Interviewer: The target is an Archease domain-containing protein: MSAWLWPTTADVGMRVFANSFPSLLTEAANGMQNYLMSESSARRINSVVRNTGEWRVRSDHRAADAEFLYLAWLDEILYRAEVKRQWYVDGMVKITTDDDGGLTAVAQVSYVNADEIEREIEIKAVTTHRLVVGEVQAGQTLSSPWDDVPAFDGPGWYADVVFDI

The starting design is an 80-residue minibinder: MSKELILYYEMAKGHIKQANEVIAKIKGDTDEFIKQIAEIEKEVAEALKNKDVEKMKDVRLKAFSLLLKIQEALEEEENQ

Predicted structure:
């Protein structure tokens, strides 16, 4: 044998805070897209033709599972950029509950042609590693195990996710 | 100037630009929309001057909400 595999991991984690779960989805999308987009593309974003549309993202499984909807939402944004050439810029999200209790995000989205956007980095996958969506109550503090991520004083929502890059 | 402030500032400007483009297509009275855009532009300028990221986030949402209302008004007019 003349070849050996070397495990290597290039990940980045994202923690998001918002006052509501629908806003948490918007802040997560804005954070992810800002991470991906080059600074030059960000500065010229208003020189690009802007479109609006309605995007619907459904949790595949079990009733009221906020984590799976959060994952599906971020996956949809990556999918639309790669496949439909629609680069998410901003959104307004409403959550609906289906008859079987599943969650659907219904978003009014502002987007541009993804061919106009230069990426600084590539996300290979949104992973389930450290995937959490939760509420922090008034009078409680969510501590941070990471030096660069602040503690968060409730009330509000938070989410953690790890990107494979 | 923070990257986050710049991001939300550019979002707000983009929504305002698109709102003005849609207004130009409306044949009916747009005076109230124009007044609301002018008010949002003042709020954007103040948030930028104060480097107030949270205010910029709020005002960009106001801009997006107004854009959607203006688009709805145009769509209703065209379906008349």
């Amino acid at each position: 044998m003349s070849a050996w595999l070397w495990p290597t991991t290039a990940d980045v984690g994202m923690r998001v805070f918002a006052n509501s779960f629908p806003s948490l989805l918007t802040e997560a999308a804005n954070g992810m897209q800002n991470y991906l987009m080059s600074e030059s593309s960000a500065r010229r974003i208003n020189s690009v033709v802007r479109n609006t549309g309605e995007w619907r993202v459904r949790s595949d499984h079990r009733a009221a599972d906020a984590e799976f909807l959060y994952l599906a939402w971020l996956d949809e944004i990556l999918y639309r950029a790669e496949v439909k050439r629609q680069w998410y810029v901003d959104g307004m999200v409403k959550i609906t509950t289906d008859d079987d209790g599943g969650l659907t995000a219904v978003a009014q989205v502002s987007y541009v042609n993804a061919d106009e956007i230069e990426r600084e980095i590539e996300i290979k996958a949104v992973t389930t590693h450290r995937l959490v969506v939760g509420e922090v109550q008034a009078g409680q503090t969510l501590s941070s195990p990471w030096d660069d991520v602040p503690a968060f004083d409730g009330p509000g929502w938070y989410a953690d996710v790890v990107f494979d890059i | 100037m923070s990257k986050e402030l710049i991001l939300y500032y550019e979002m707000a400007k983009g929504h305002i630009k698109q709102a003005n483009e849609v207004i130009a297509k409306i044949k009916g009275d747009t005076d109230e929309f124009i007044k609301q855009i002018a008010e949002i532009e003042k709020e954007v300028a103040e948030a930028l001057k104060n480097k107030d990221v949270e205010k910029m986030k709020d005002v960009r949402l106001k801009a997006f909400s107004l854009l959607l209302k203006i688009q709805e008004a145009l769509e209703e007019e065209e379906n008349q």

How does it sit?

Designer: Its first helix runs past target Asn30, Asn34, Asn46 and Arg50. Its third lies against strand residues, including target Asp90 and Met92, and forms salt bridges with Glu27 and Asp90. All structures and binding outcomes here are computed predictions, not measurements.

Interviewer: Call the best design so far the reference. The first mutant changes binder tyrosine 8 to phenylalanine and phenylalanine 64 to methionine. Tyr8 hydrogen-bonds to target Glu27 and Asn30, while Phe64 covers target Asp90 through Met92 and Gln108 through Ser110. Is this a poorer binder?

Designer: Yes, predicted to be far poorer. Phe8 only grazes its partners, and Met64 keeps just target Met92 and Ser110. Losing the broad ring may matter, but this pair cannot separate the replacements.

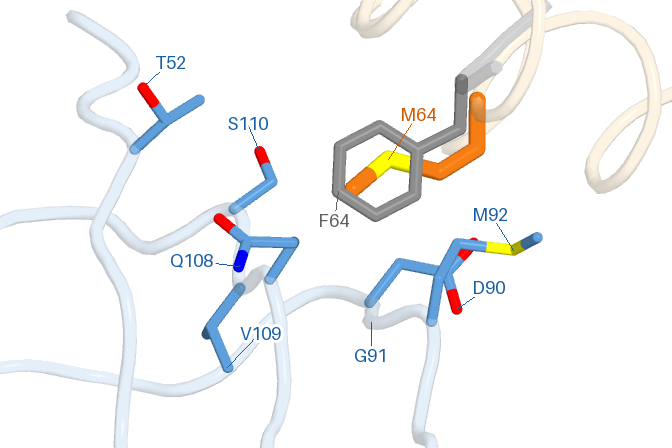
Phenylalanine 64 to methionine near target Asp90, Met92 and Ser110, with the old side chain gray, the new orange and target residues blue. Throughout, dashed lines are the polar contacts of just the one model drawn; the discussion ignores those that don't recur across predictions.

Interviewer: Tighter or looser binding after changing only phenylalanine 64 to histidine, on that same patch?

Designer: Much looser, in the prediction. His64 reaches only target Gly91 and Met92, suggesting that a smaller, more polar ring covers these strands poorly.

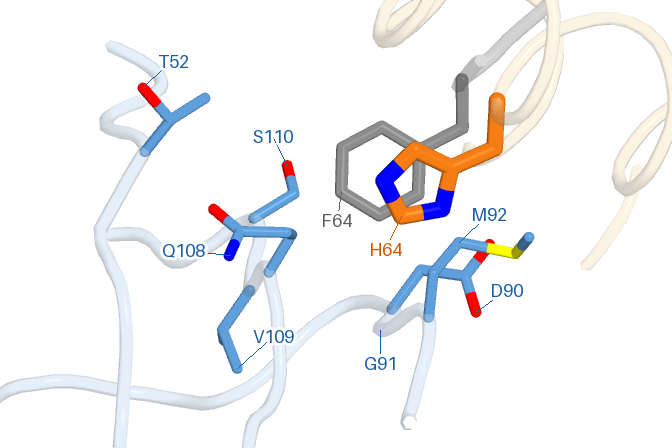
Phenylalanine 64 to histidine, near target Gly91, Met92 and Gln108.

Interviewer: Binder Leu61 rests on target Met92. What does leucine 61 to aspartate do?

Designer: It greatly weakens predicted binding. The new carboxylate sits near target Glu27 and Asp90, probably trading hydrophobic contact for repulsion.

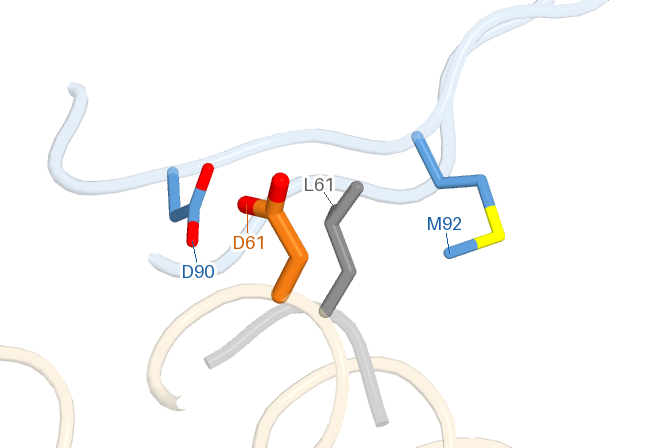
Leucine 61 to aspartate, beside target Asp90 and Met92.

Interviewer: Take methionine 11 to isoleucine with serine 65 to alanine. Met11 touches target Asn30, Val89 and Asp90, and Ser65 grazes target Met92. Is this mutant poorer than the reference?

Designer: No, it is predicted to bind better, and becomes the reference. Ile11 keeps target Val89 and Asp90, Ala65 settles against target Met92, and binder Gln18 gains a hydrogen bond to target Thr52. Snugger nonpolar packing may help, though neither replacement can claim the credit alone.

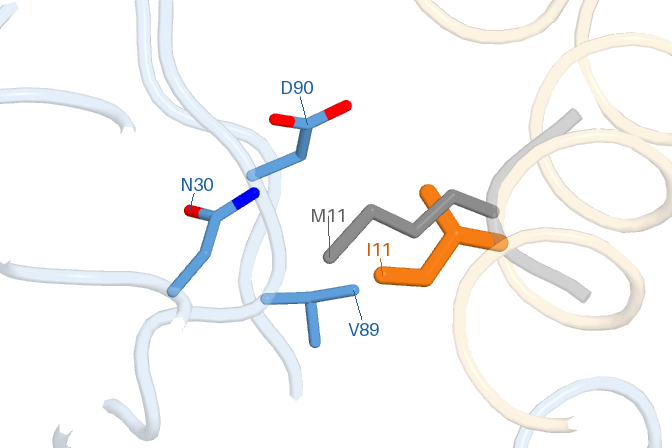
Methionine 11 to isoleucine, with target Asn30, Val89 and Asp90.

Interviewer: Besides that bond, binder Gln18 lies against target Arg50 and hydrogen-bonds to its backbone. Tighter or looser after glutamine 18 to histidine?

Designer: Tighter, as modelled, so it is carried forward. His18 rests against target Arg50 and Asn51, and binder His15 gains a hydrogen bond to that arginine. The ring's fit seems to outweigh glutamine's lost bonds.

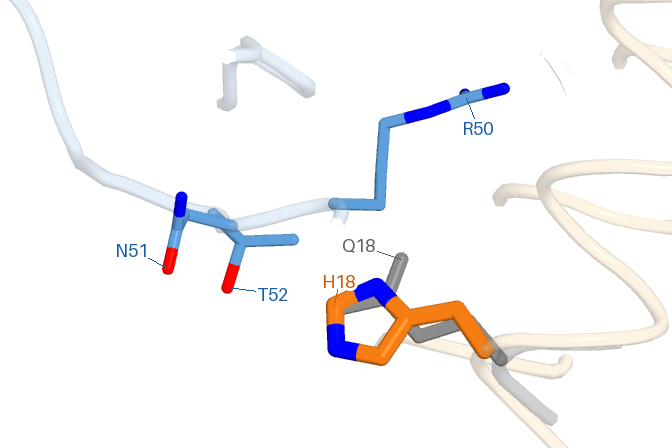
Glutamine 18 to histidine, with target Arg50, Asn51 and Thr52.

Interviewer: Binder His15 now bonds to target Arg50 and Asp90, and binder Ala65 touches target Met92. What does histidine 15 to lysine with alanine 65 to isoleucine do?

Designer: It sharply weakens computed binding. Lys15 makes a salt bridge with target Asp90 and a hydrogen bond to Ser110, but none to Arg50. Ile65 still meets target Met92. The lost bond or the added bulk could be responsible.

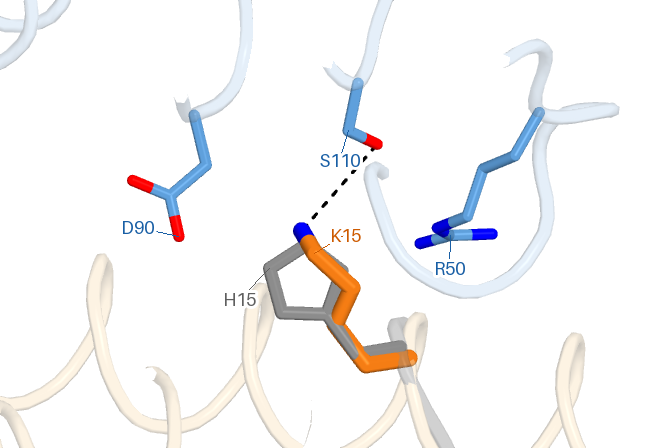
Histidine 15 to lysine, near target Arg50, Asp90 and Ser110.

Interviewer: Next come histidine 18 to leucine and arginine 60 to tyrosine. His18 contacts target Arg50 and Asn51, while Arg60 pairs with target Asp90. A poorer binder?

Designer: Yes, far poorer by prediction. The binder has no reliable placement on the target, so contacts cannot explain the drop.

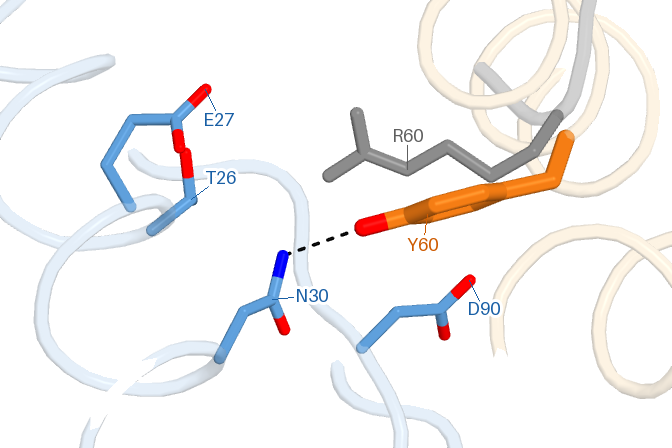
Arginine 60 to tyrosine, with target Glu27 and Asp90.

Interviewer: Binder Glu10 touches target Arg43 and hydrogen-bonds to Asn46. Tighter or looser after glutamate 10 to asparagine?

Designer: Predicted tighter, making this the reference. Asn10 keeps that bond and nestles among target Ala42, Arg43, Ile45 and Asn46, while its backbone bonds to target Arg50. A shorter, neutral side chain probably lets the helix sit closer.

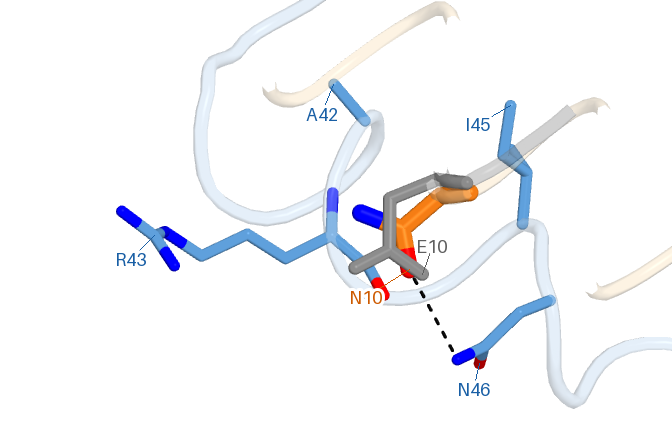
Glutamate 10 to asparagine, among target Ala42, Arg43, Ile45 and Asn46.

Interviewer: Binder Gly14 only brushes target Ile45, Asn46 and Arg50. What does glycine 14 to leucine do?

Designer: It weakens modelled binding. Leucine packs against those residues, but binder Asn10 and Ile11 lose their backbone bonds to target Arg50. Its bulk may wedge the surfaces apart, so a local gain costs contacts nearby.

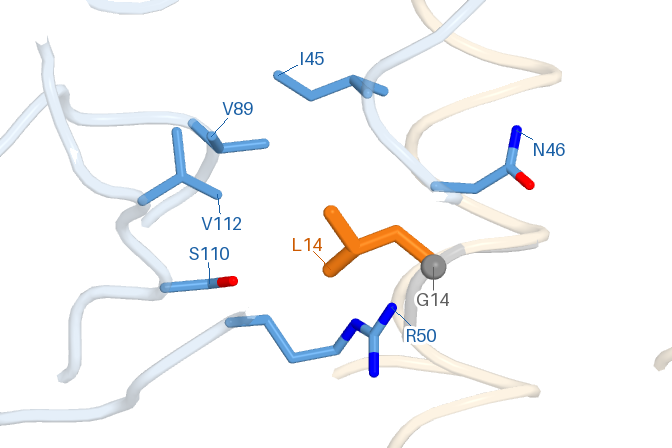
Glycine 14 to leucine, near target Ile45, Asn46 and Arg50.

Interviewer: Binder Tyr8 still bonds to target Glu27 and Asn30. Is the tyrosine 8 to glutamate mutant poorer?

Designer: No, predicted about equal, so the reference stays. Glu8 makes no lasting target contact, which suggests tyrosine's bonds are dispensable here. That points toward position 64 as the first mutant's problem, although the background differs.

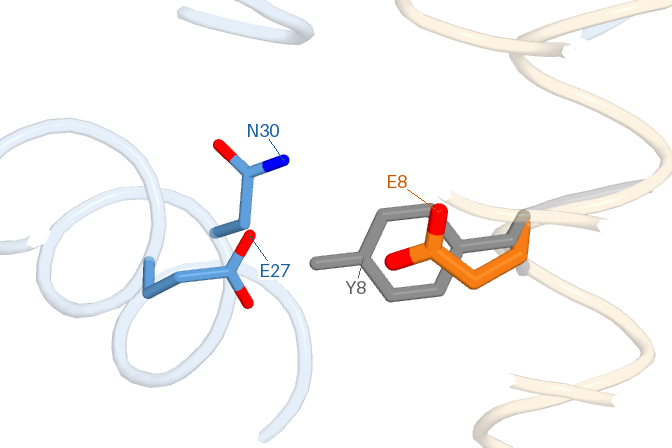
Tyrosine 8 to glutamate, beside target Glu27 and Asn30.

Interviewer: Binder Ile6 leans on target Glu39 and Arg43. Tighter or looser after isoleucine 6 to valine?

Designer: Neither, really, in the prediction, and it is not kept. Valine only skims target Arg43, so that packing apparently contributes little.

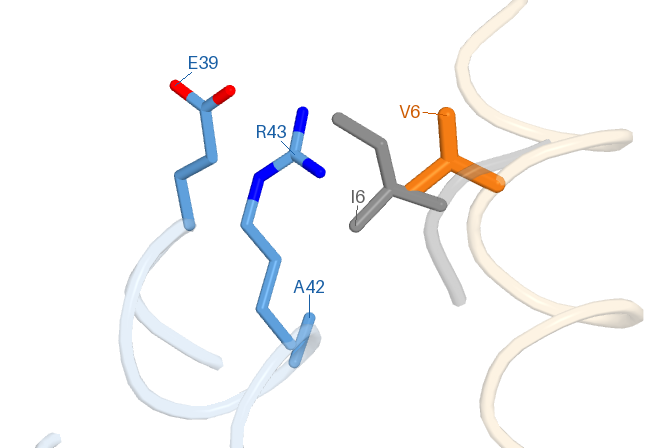
Isoleucine 6 to valine, with target Glu39, Ala42 and Arg43.

Interviewer: Binder Leu7 sits against target Asn34. What does leucine 7 to isoleucine do?

Designer: Nothing notable; expected binding holds steady, and leucine stays. Isoleucine makes the same contact, plausibly because it is similar in size and just as nonpolar.

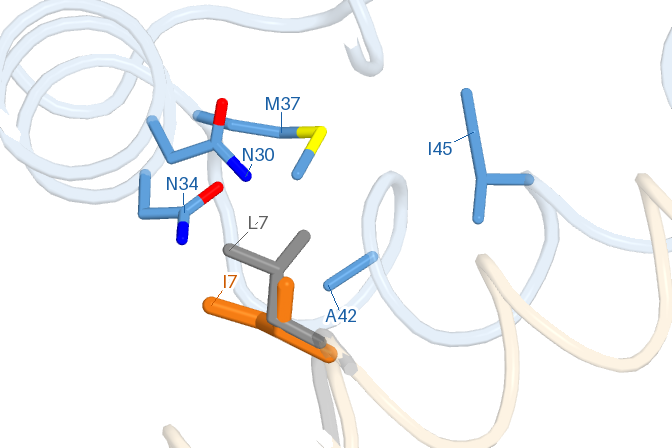
Leucine 7 to isoleucine, near target Asn30, Asn34 and Met37.

Interviewer: Binder Lys13 touches target Asn46. Does lysine 13 to phenylalanine give a poorer binder?

Designer: No, an equivalent one as computed, leaving the reference unchanged. The ring also meets target Asn46, so that contact seems not to need a charge.

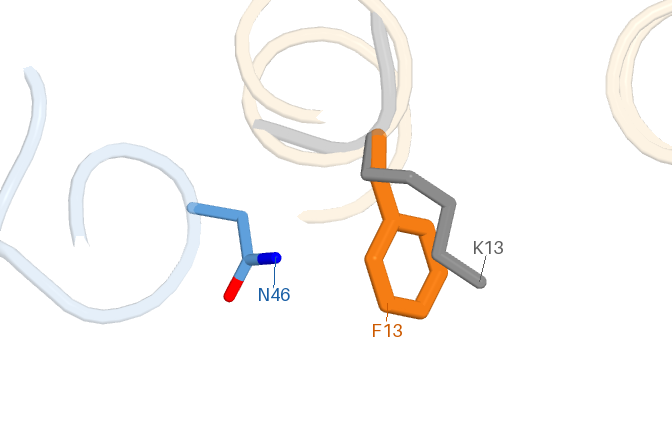
Lysine 13 to phenylalanine, beside target Asn46.

Interviewer: Binder Lys51 lies in a loop without persistent target contact. Tighter or looser after lysine 51 to glutamate?

Designer: Neither, by prediction, so lysine remains. Glutamate finds no partner either, and is probably too distant for the charge reversal to matter.

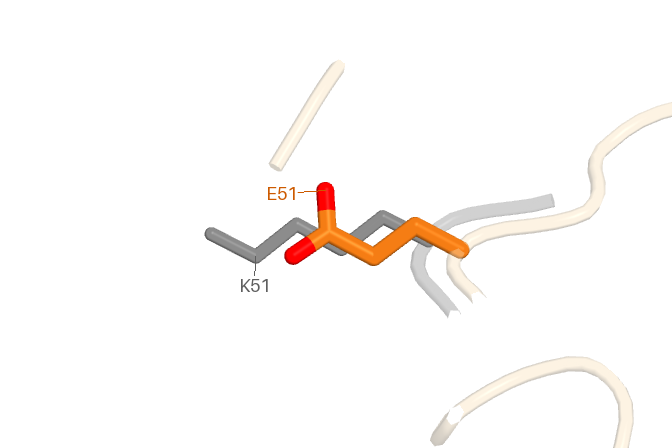
Lysine 51 to glutamate, with no target residue close enough to draw.

Interviewer: What does alanine 65 to arginine do, where the alanine meets target Met92?

Designer: Predicted binding hardly moves, and alanine is retained. Arginine also touches target Met92, perhaps through its flexible hydrocarbon stem. Size alone at this position therefore seems unlikely to explain the earlier result with isoleucine.

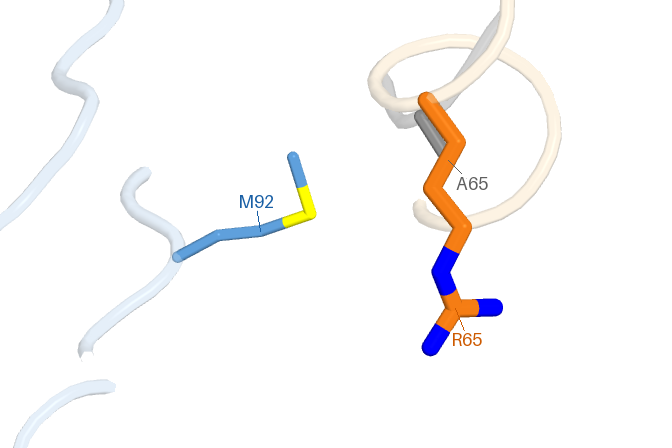
Alanine 65 to arginine, beside target Met92.

Interviewer: Binder Gln71 touches and hydrogen-bonds to target Thr52. Is the glutamine 71 to isoleucine mutant poorer?

Designer: No, it is modelled as comparable, and is not adopted. Isoleucine keeps the packing without the hydrogen bond, suggesting that bond is not essential.

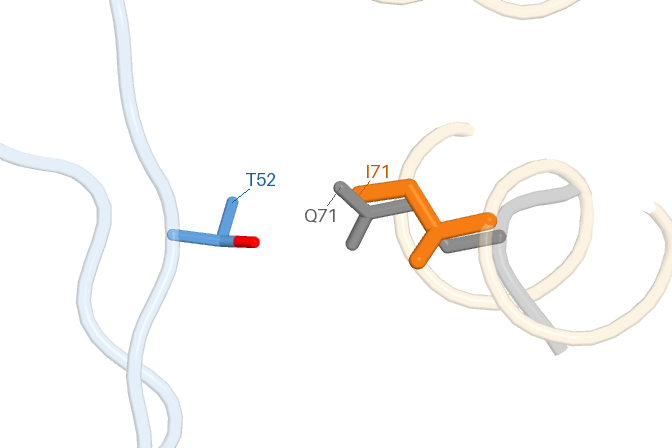
Glutamine 71 to isoleucine, beside target Thr52.

Interviewer: In the reference, binder Arg60 forms salt bridges with target Glu27 and Asp90. Tighter or looser after arginine 60 to tyrosine alone?

Designer: Predicted looser, so arginine stays. Tyrosine touches target Asp90 but cannot form salt bridges, and this acidic patch likely prefers a positive partner. That may account for part of the earlier drop with binder Leu18.

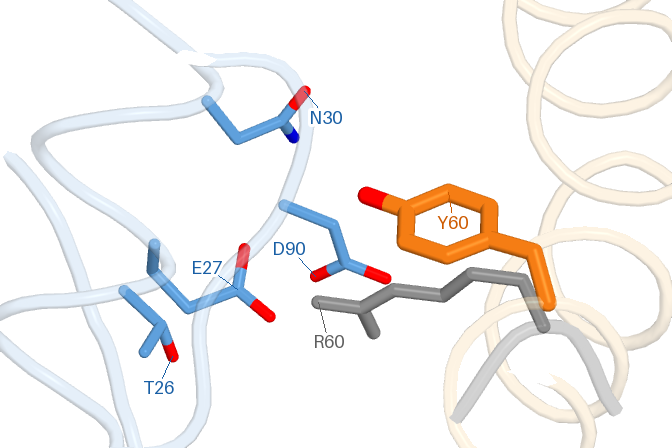
Arginine 60 to tyrosine, near target Thr26, Glu27, Asn30 and Asp90.

Interviewer: Which design is best overall?

Designer: The one combining glutamate 10 to asparagine, methionine 11 to isoleucine, glutamine 18 to histidine and serine 65 to alanine. Its interface is confidently modelled, and it is predicted to bind far better than the start: MSKELILYYNIAKGHIKHANEVIAKIKGDTDEFIKQIAEIEKEVAEALKNKDVEKMKDVRLKAFALLLKIQEALEEEENQ

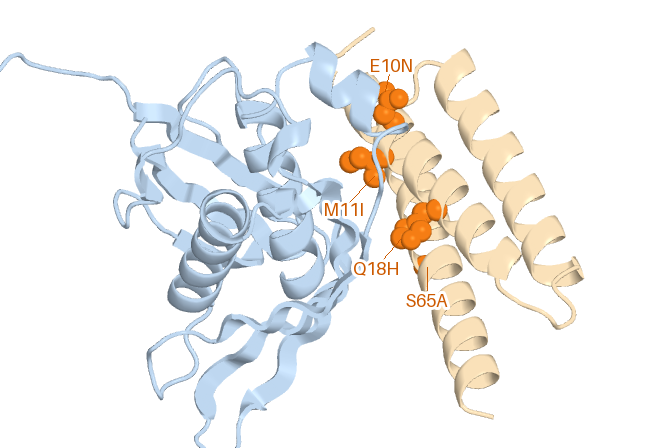
The final complex, with the target pale blue, the binder pale orange and side chains that differ from the start as orange spheres.

Interviewer: What does this target want from a binder?

Designer: On the binder's third helix, the predictions favor a broad nonpolar ring at 64 across the target's strands, a hydrophobic residue at 61 against target Met92, and arginine at 60 facing target Glu27 and Asp90.

On the first helix, they favor a close fit around target Asn46 and Arg50, with compact, neutral asparagine at 10, glycine at 14 and histidine at 18. Isoleucine at 11, histidine at 15 and the third helix's alanine at 65 also look suitable, though the evidence for a benefit comes from paired replacements. Binder positions 6, 7, 8, 13, 51, 65 and 71 each tolerate the single replacement tried.

The predictions argue against a smaller, polar ring at 64, negative charge at 61, losing the positive charge at 60, and bulk at 14.